User: What chemical problem does a binder face on this XRE family transcriptional regulator from Tolumonas?

Expert: The site mixes greasy helical surfaces with charged side chains and exposed backbone, so a binder must cover hydrocarbon without leaving polar groups stranded.

User: The target sequence is: MEKYHYKECGLSNVYLLNGFTIINDEEYGECVSINNRAALEVTIAKNIINLQRPLSGEELRYLRKTMNLSQKAIGEQIGLSEQTIARWEKDESKPSRSEDAVIRDLYCEYIDSDSKISFFLKAIASAEAEAVMTREMNLCTDERGAWEVAA

The starting design, a 91-residue helical minibinder, is: NKESEKFLKTLIRLAERLIEFLEEVLEARESGDIDSEDAFLAKKFPNVDLEELIEELQQLLENAKSGGEDAKDAHNDFDEFLDRLIKAVAQ

Modelled complex:
Amino acid sequence: MEKYHYKECGLSNVYLLNGFTIINDEEYGECVSINNRAALEVTIAKNIINLQRPLSGEELRYLRKTMNLSQKAIGEQIGLSEQTIARWEKDESKPSRSEDAVIRDLYCEYIDSDSKISFFLKAIASAEAEAVMTREMNLCTDERGAWEVAA
Amino acid sequence: NKESEKFLKTLIRLAERLIEFLEEVLEARESGDIDSEDAFLAKKFPNVDLEELIEELQQLLENAKSGGEDAKDAHNDFDEFLDRLIKAVAQ
Repeated sequence: MEKYHYKECGLSNVYLLNGFTIINDEEYGECVSINNRAALEVTIAKNIINLQRPLSGEELRYLRKTMNLSQKAIGEQIGLSEQTIARWEKDESKPSRSEDAVIRDLYCEYIDSDSKISFFLKAIASAEAEAVMTREMNLCTDERGAWEVAA
Repeated sequence: NKESEKFLKTLIRLAERLIEFLEEVLEARESGDIDSEDAFLAKKFPNVDLEELIEELQQLLENAKSGGEDAKDAHNDFDEFLDRLIKAVAQ
């Protein structure tokens, strides 16, 4: 079965291996139904914060949107200008190490206020990130409806 | 200069959370608990002196809180710490 390129989430590298249904609608044409979409989107975000490279603009945007924050709101929350956030998301500038860490930590607190900041030790691989293109994120679901990233 | 002060507070909170995490990793290493995620992480960084990292972070945090360092300098110091940590772990 062919995988589904999940462009609708706003990331260019996300694919679903299963957990989707192609529906043909006479009025709107081909449509996609995705099982447990909310859980899928959280799984994607959790994978992003554990990436062992600096986050890209679309990845930063994904985390912000998942937290339901505007560029202005997230800037006000962490102490950075809306323009700084906007430039990151357009890949016109890169966040510093501290700024990247702040965004990942903010997401961790968003999903669980008691979460650990362990992503720092897992995500340290800057040399690899400089040499490595963004890899496909392939997601699959099981009979219980949980989503996970496939190897 | 409200934004600079707010970001400094954000950095202070980040440092506090990182210190807490590193202390948990150190405790897991010393206790011999091999099944926790913290113990697993401790084994991935055999060339990292966790006690030294914690002391360095505590000094950065104290400097940032004391008011003897402006927000930009604190930001740069934290970036330099993270760069050194990344290089040390990559060894």

Expert: All structures and outcomes here come from prediction, and none is confirmed by experiment. Each candidate is compared with the template, the best design so far.

User: Does swapping F to L at position 21, E to P at 24 and E to I at 37 compromise recognition of the target?

Expert: Yes, predicted recognition suffers badly. In the binder's first helix, F21 covers target I117, S118 and L121, whereas leucine reaches only K116. The glutamate swaps remove salt bridges to target K116 and K122, and proline probably strains the helix.

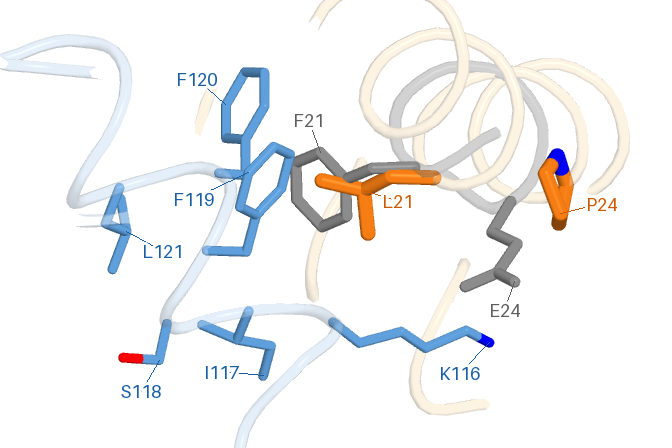
F to L at position 21 and E to P at 24 near target K116, I117 and L121, with old side chains gray, new ones orange and target residues blue. These views use one predicted model apiece and draw its polar contacts as dashes; only those that persist from model to model count as bonds in the text.

User: Does F to Y at position 45, with I to Q at 86, sacrifice binding strength?

Expert: No, predicted strength improves, and this becomes the template. In a binder loop, Y45 keeps the ring against target L121, adds a hydrogen bond to its backbone and reaches A125. Binder Q86, in the fourth helix, retains target I124 but leaves R97. The new bond may explain the gain, though neither swap appears alone.

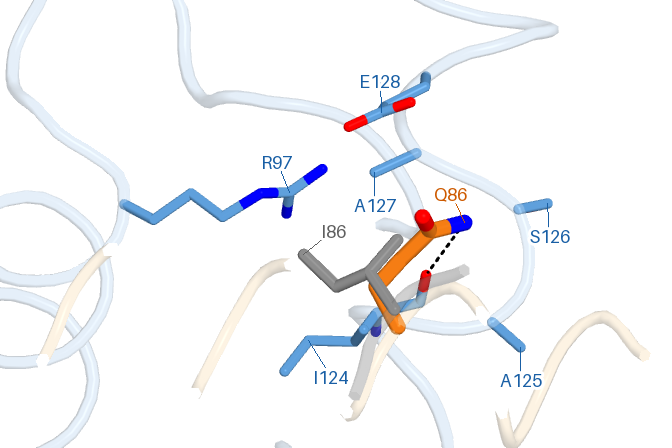
I to Q at position 86 beside target R97 and I124.

User: With L to Y at position 11, D to Q at 79 and L to Q at 82, would binding get stronger?

Expert: No, it is predicted to weaken sharply, and the model cannot place the binder reliably. In the template, binder D79 hydrogen-bonds to target S98, L82 rests against R97, S98 and F120, and L11 grazes S98 and V102. Disturbing that cluster may be the cause.

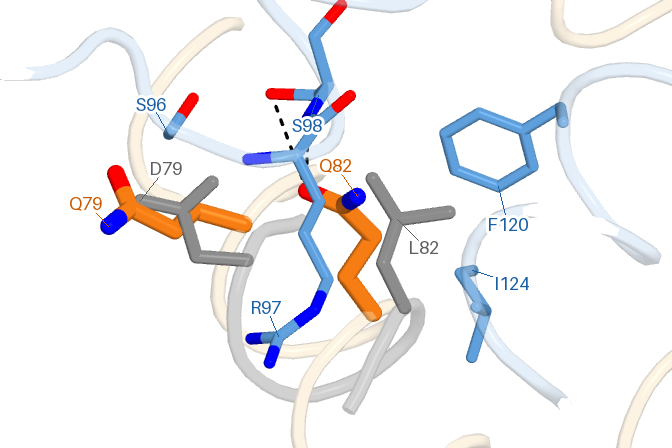
L to Q at position 82 and D to Q at 79 near target R97, S98 and F120.

User: Are E to Q at position 3, K to R at 6 and A to H at 90 bad news for binding?

Expert: Neither good nor bad in the prediction, so the template stays. Near the binder's ends, Q3 extends from target S81 to G79 and L80, R6 loses Q77, and H90 bonds to the backbone of A125 and S126. Extra contacts need not mean a better design.

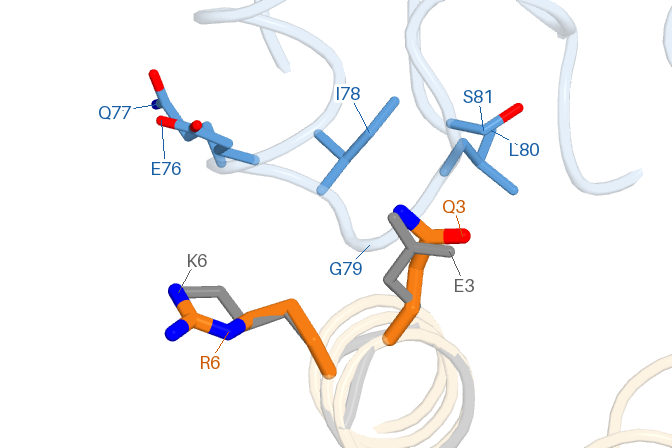
K to R at position 6 and E to Q at 3 along target Q77, G79 and S81.

User: What's the verdict on L to R at position 18, F to Y at 78 and D to E at 79?

Expert: Unfavorable: much weaker predicted binding. Binder R18 leaves target F120, approaches the like charge of K122 and pairs with D105, which binder R17 loses. Arginine seems ill suited to this greasy spot. Binder Y78 still touches target S98, while E79 shifts its hydrogen bonds from S98 to S96 and R97.

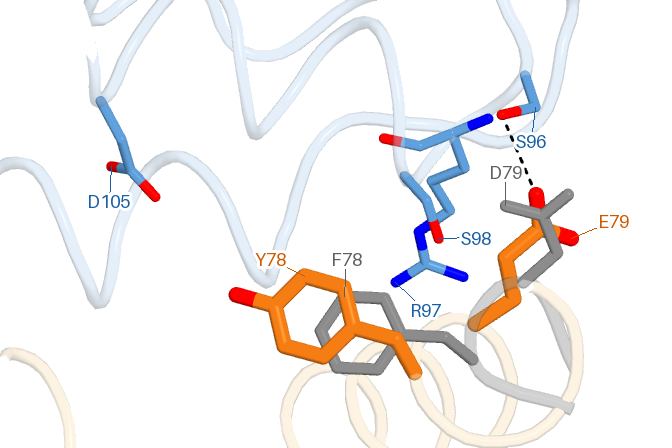
D to E at position 79 and F to Y at 78 near target S96, R97 and S98.

User: Do E to Q at position 3, H to K at 75 and D to V at 83 compromise recognition?

Expert: No, predicted recognition improves, and all three enter the template. Binder Q3 again spans target G79 to S81. In the fourth helix, K75 loses a bond to target S96 but stays against E99, and V83 trades a salt bridge with R97 for nonpolar contact. Binder D79 gains a bond to the R97 backbone. Shedding negative charge may help near acidic E99.

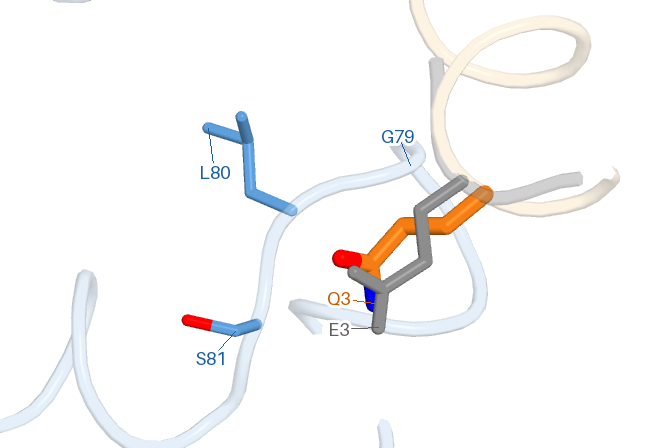
E to Q at position 3 beside target G79, L80 and S81.

User: Do R to K at position 17, F to W at 81 and L to I at 82 sacrifice strength?

Expert: No, computed strength rises, making this the template. Binder K17, in the first helix, keeps arginine's salt bridges to target D105 and E109 and its bonds to S115, while adding contact with K116 and I117. Binder L14 gains V102 and I117, so the slimmer lysine may allow a closer fit. Binder W81 only skims target F120, like its predecessor, and I82 loses I124.

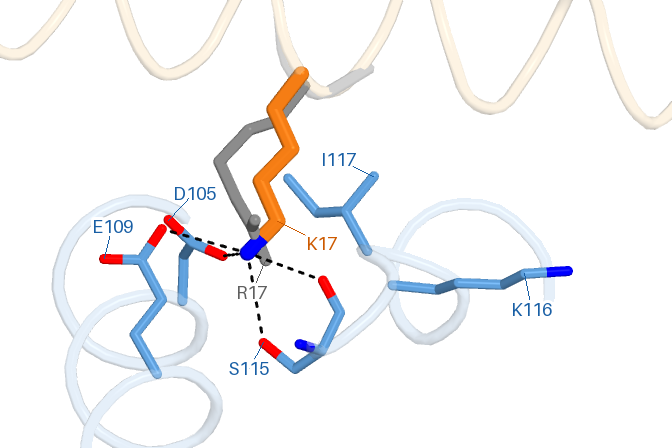
R to K at position 17 among target D105, E109, S115 and I117.

User: If the binder carried T to A at position 10, L to H at 41 and D to E at 79, would it bind more strongly?

Expert: No, modelled binding would weaken. Binder T10 bonds to the target's I78 backbone and touches I78 and V102; alanine merely brushes V102. In the second helix, H41 keeps target L121 but loses K122. Binder E79 drops the R97 backbone bond, perhaps because it is too long.

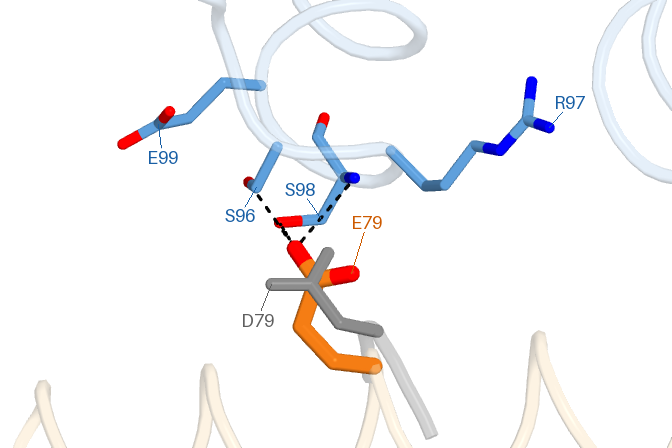
D to E at position 79 near target S96, R97 and S98.

User: Are L to I at position 11, R to F at 13 and L to N at 18 bad news?

Expert: Yes, very bad news for predicted binding. Binder F13 touches target E109 but cannot replace arginine's salt bridge. Small, polar N18 largely gives up leucine's hold on target I117 and F120, probably leaving them poorly covered. Position 11 remains marginal to the interface.

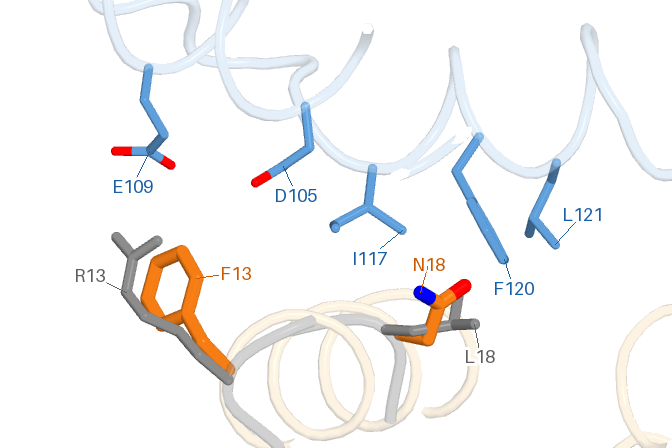
L to N at position 18 and R to F at 13 near target E109, I117 and F120.

User: What's the verdict on T to S at position 10 with L to F at 85?

Expert: Unfavorable: computed binding falls steeply. Binder S10 keeps the backbone bond to target I78 but, lacking threonine's methyl, loses the snug contact with that residue. In the fourth helix, L85 lies against target F120 and A125, whereas phenylalanine just grazes L121. Binder K17 also loses S115. Shape seems to matter even within a chemical class.

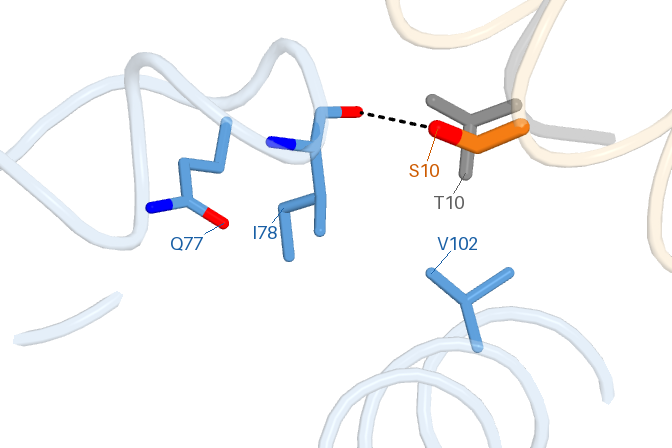
T to S at position 10 beside target I78 and V102.

User: Do Q to R at position 3, L to F at 18 and Y to V at 45 compromise recognition?

Expert: Yes, predicted recognition declines. Binder R3 and F18 keep their predecessors' partners, but V45 loses target L121 and its backbone bond. Valine's short reach is a plausible cause, though binder L14 and K17 also lose contacts.

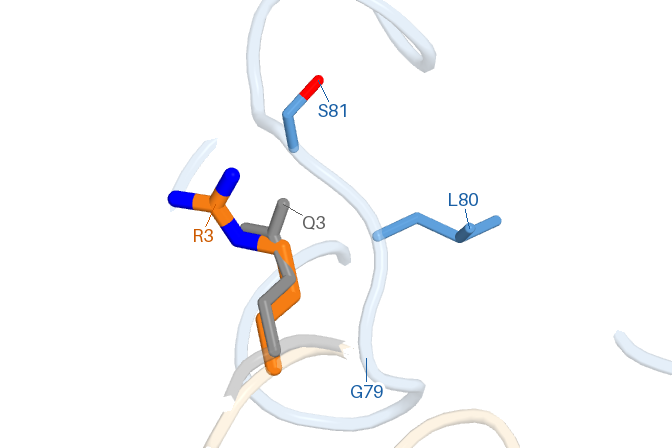
Q to R at position 3 beside target G79, L80 and S81.

User: Do Q to T at position 3, F to H at 78 and D to W at 79 sacrifice strength?

Expert: Yes, predicted strength drops greatly, and no dependable arrangement emerges to inspect. In the template, binder Q3 lies along target G79 to S81, F78 touches S98, and D79 bonds to S96, R97 and S98. Bulky tryptophan is unlikely to reproduce that polar network.

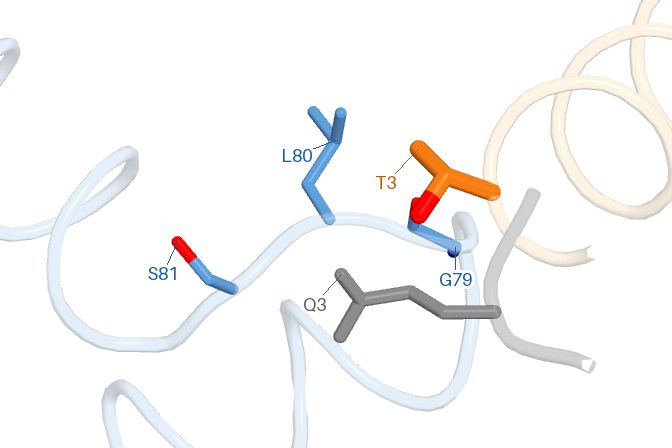
Q to T at position 3 near target G79, L80 and S81.

User: Would Q to S at position 3, T to L at 10 and K to S at 17 strengthen binding?

Expert: No, it is expected to become far weaker. Binder S17, short and uncharged, loses target D105, E109 and S115. Binder L10 still touches target I78 and V102 but has no hydroxyl for the backbone bond, and S3 retains only G79.

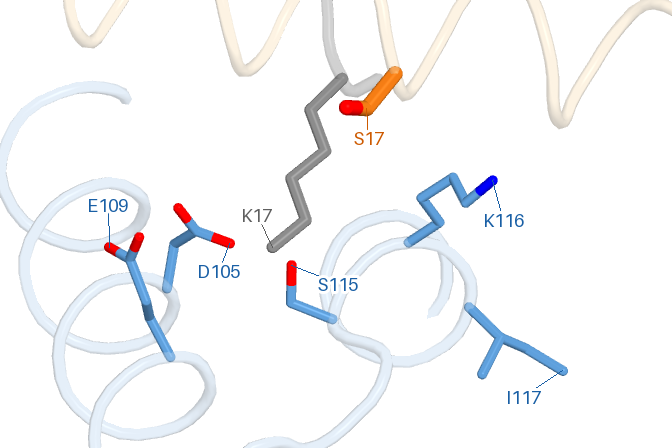
K to S at position 17 near target D105, E109 and S115.

User: Are T to Y at position 10, V to P at 83 and V to I at 89 bad news?

Expert: Yes, modelled binding is far worse. Binder Y10 reaches target L106 but forfeits the I78 backbone bond. Binder P83 loses target R97 and may distort the fourth helix, while I89 shifts from S126 to I124, keeping A125.

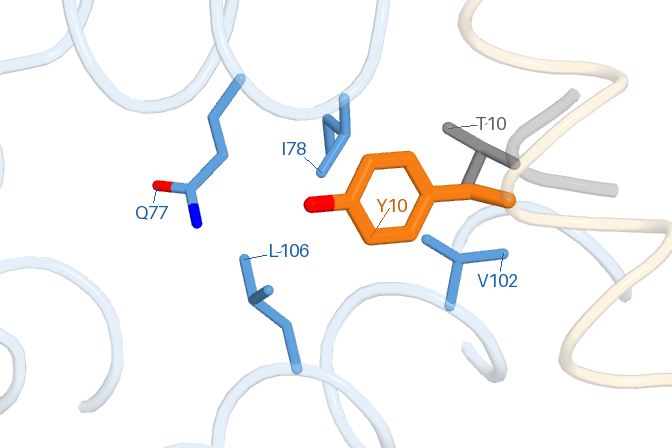
T to Y at position 10 among target I78, V102 and L106.

User: What's the verdict on R to L at position 13, K to H at 17 and Q to W at 86?

Expert: Unfavorable: a large predicted loss. Binder L13 lets go of target E109, and mostly neutral H17 hydrogen-bonds to D105 but loses the salt bridges and S115. This acidic patch appears to need positive partners. Binder W86 keeps a bond to the target's I124 backbone but loses the one Q86 now makes to R97.

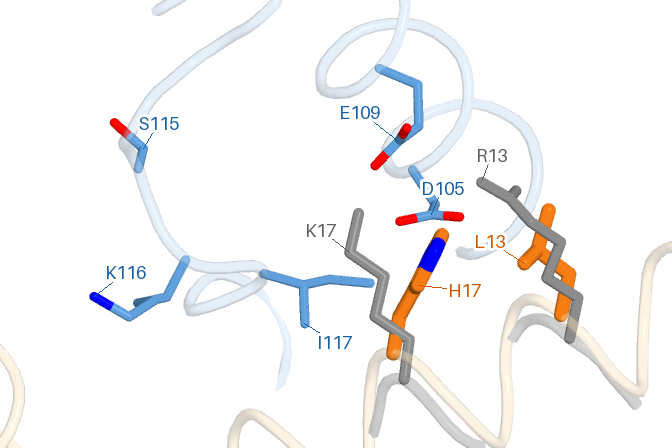
K to H at position 17 and R to L at 13 near target D105, E109 and S115.

User: Do L to R at position 14 and I to F at 82 compromise recognition?

Expert: Yes, severely, according to the prediction. Binder R14 gains salt bridges to target D105 and E109 but abandons leucine's contacts with A101 and I117. Binder F82 trades target F120 for A123. Added charge pairing apparently cannot offset the disturbed nonpolar fit.

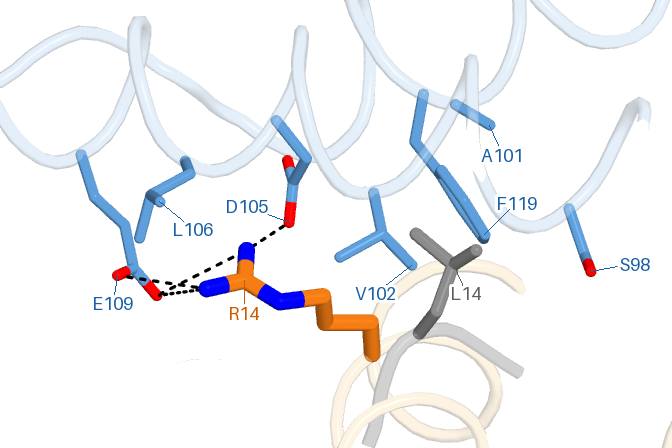
L to R at position 14 among target A101, V102, D105 and E109.

User: Which design is best overall?

Expert: The seventh candidate, which carries Q3, K17, Y45, K75, W81, I82, V83 and Q86. It has a confidently modelled interface and is predicted to bind far better than the start.

Its sequence is: NKQSEKFLKTLIRLAEKLIEFLEEVLEARESGDIDSEDAFLAKKYPNVDLEELIEELQQLLENAKSGGEDAKDAKNDFDEWIVRLQKAVAQ

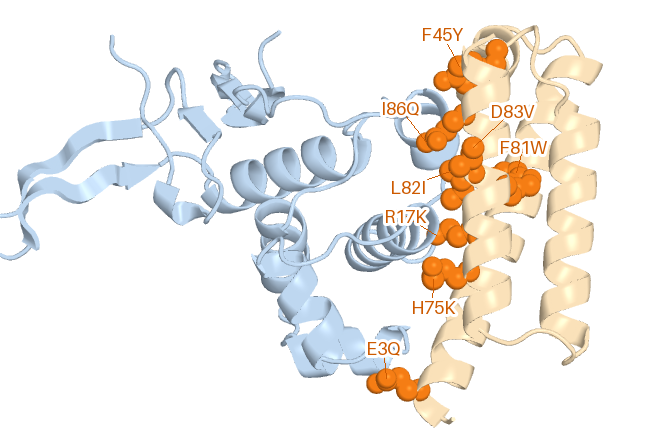
The final complex, with the target pale blue, the binder pale orange and side chains that differ from the start as orange spheres.

User: What does this target want from a binder?

Expert: Because the swaps come in groups, individual preferences are inferences. The predictions favor nonpolar binder residues L14, L18, F21, I82 and L85 over target V102, I117, F120 and L121. Around them, they favor long, positive R13 and K17 facing target E109 and D105, and acids at binder positions 24, 37 and 38 facing K116 and K122. They also favor side chains sized to bond with target backbone: T10 at I78, Y45 at L121, D79 at R97 and S98, and Q86 at I124.

They disfavor charged or polar residues at binder positions 14 and 18, larger rings at 82 and 85, prolines in the contacting helices, loss of positive charge at 13 and 17, and even conservative replacements for T10 and D79.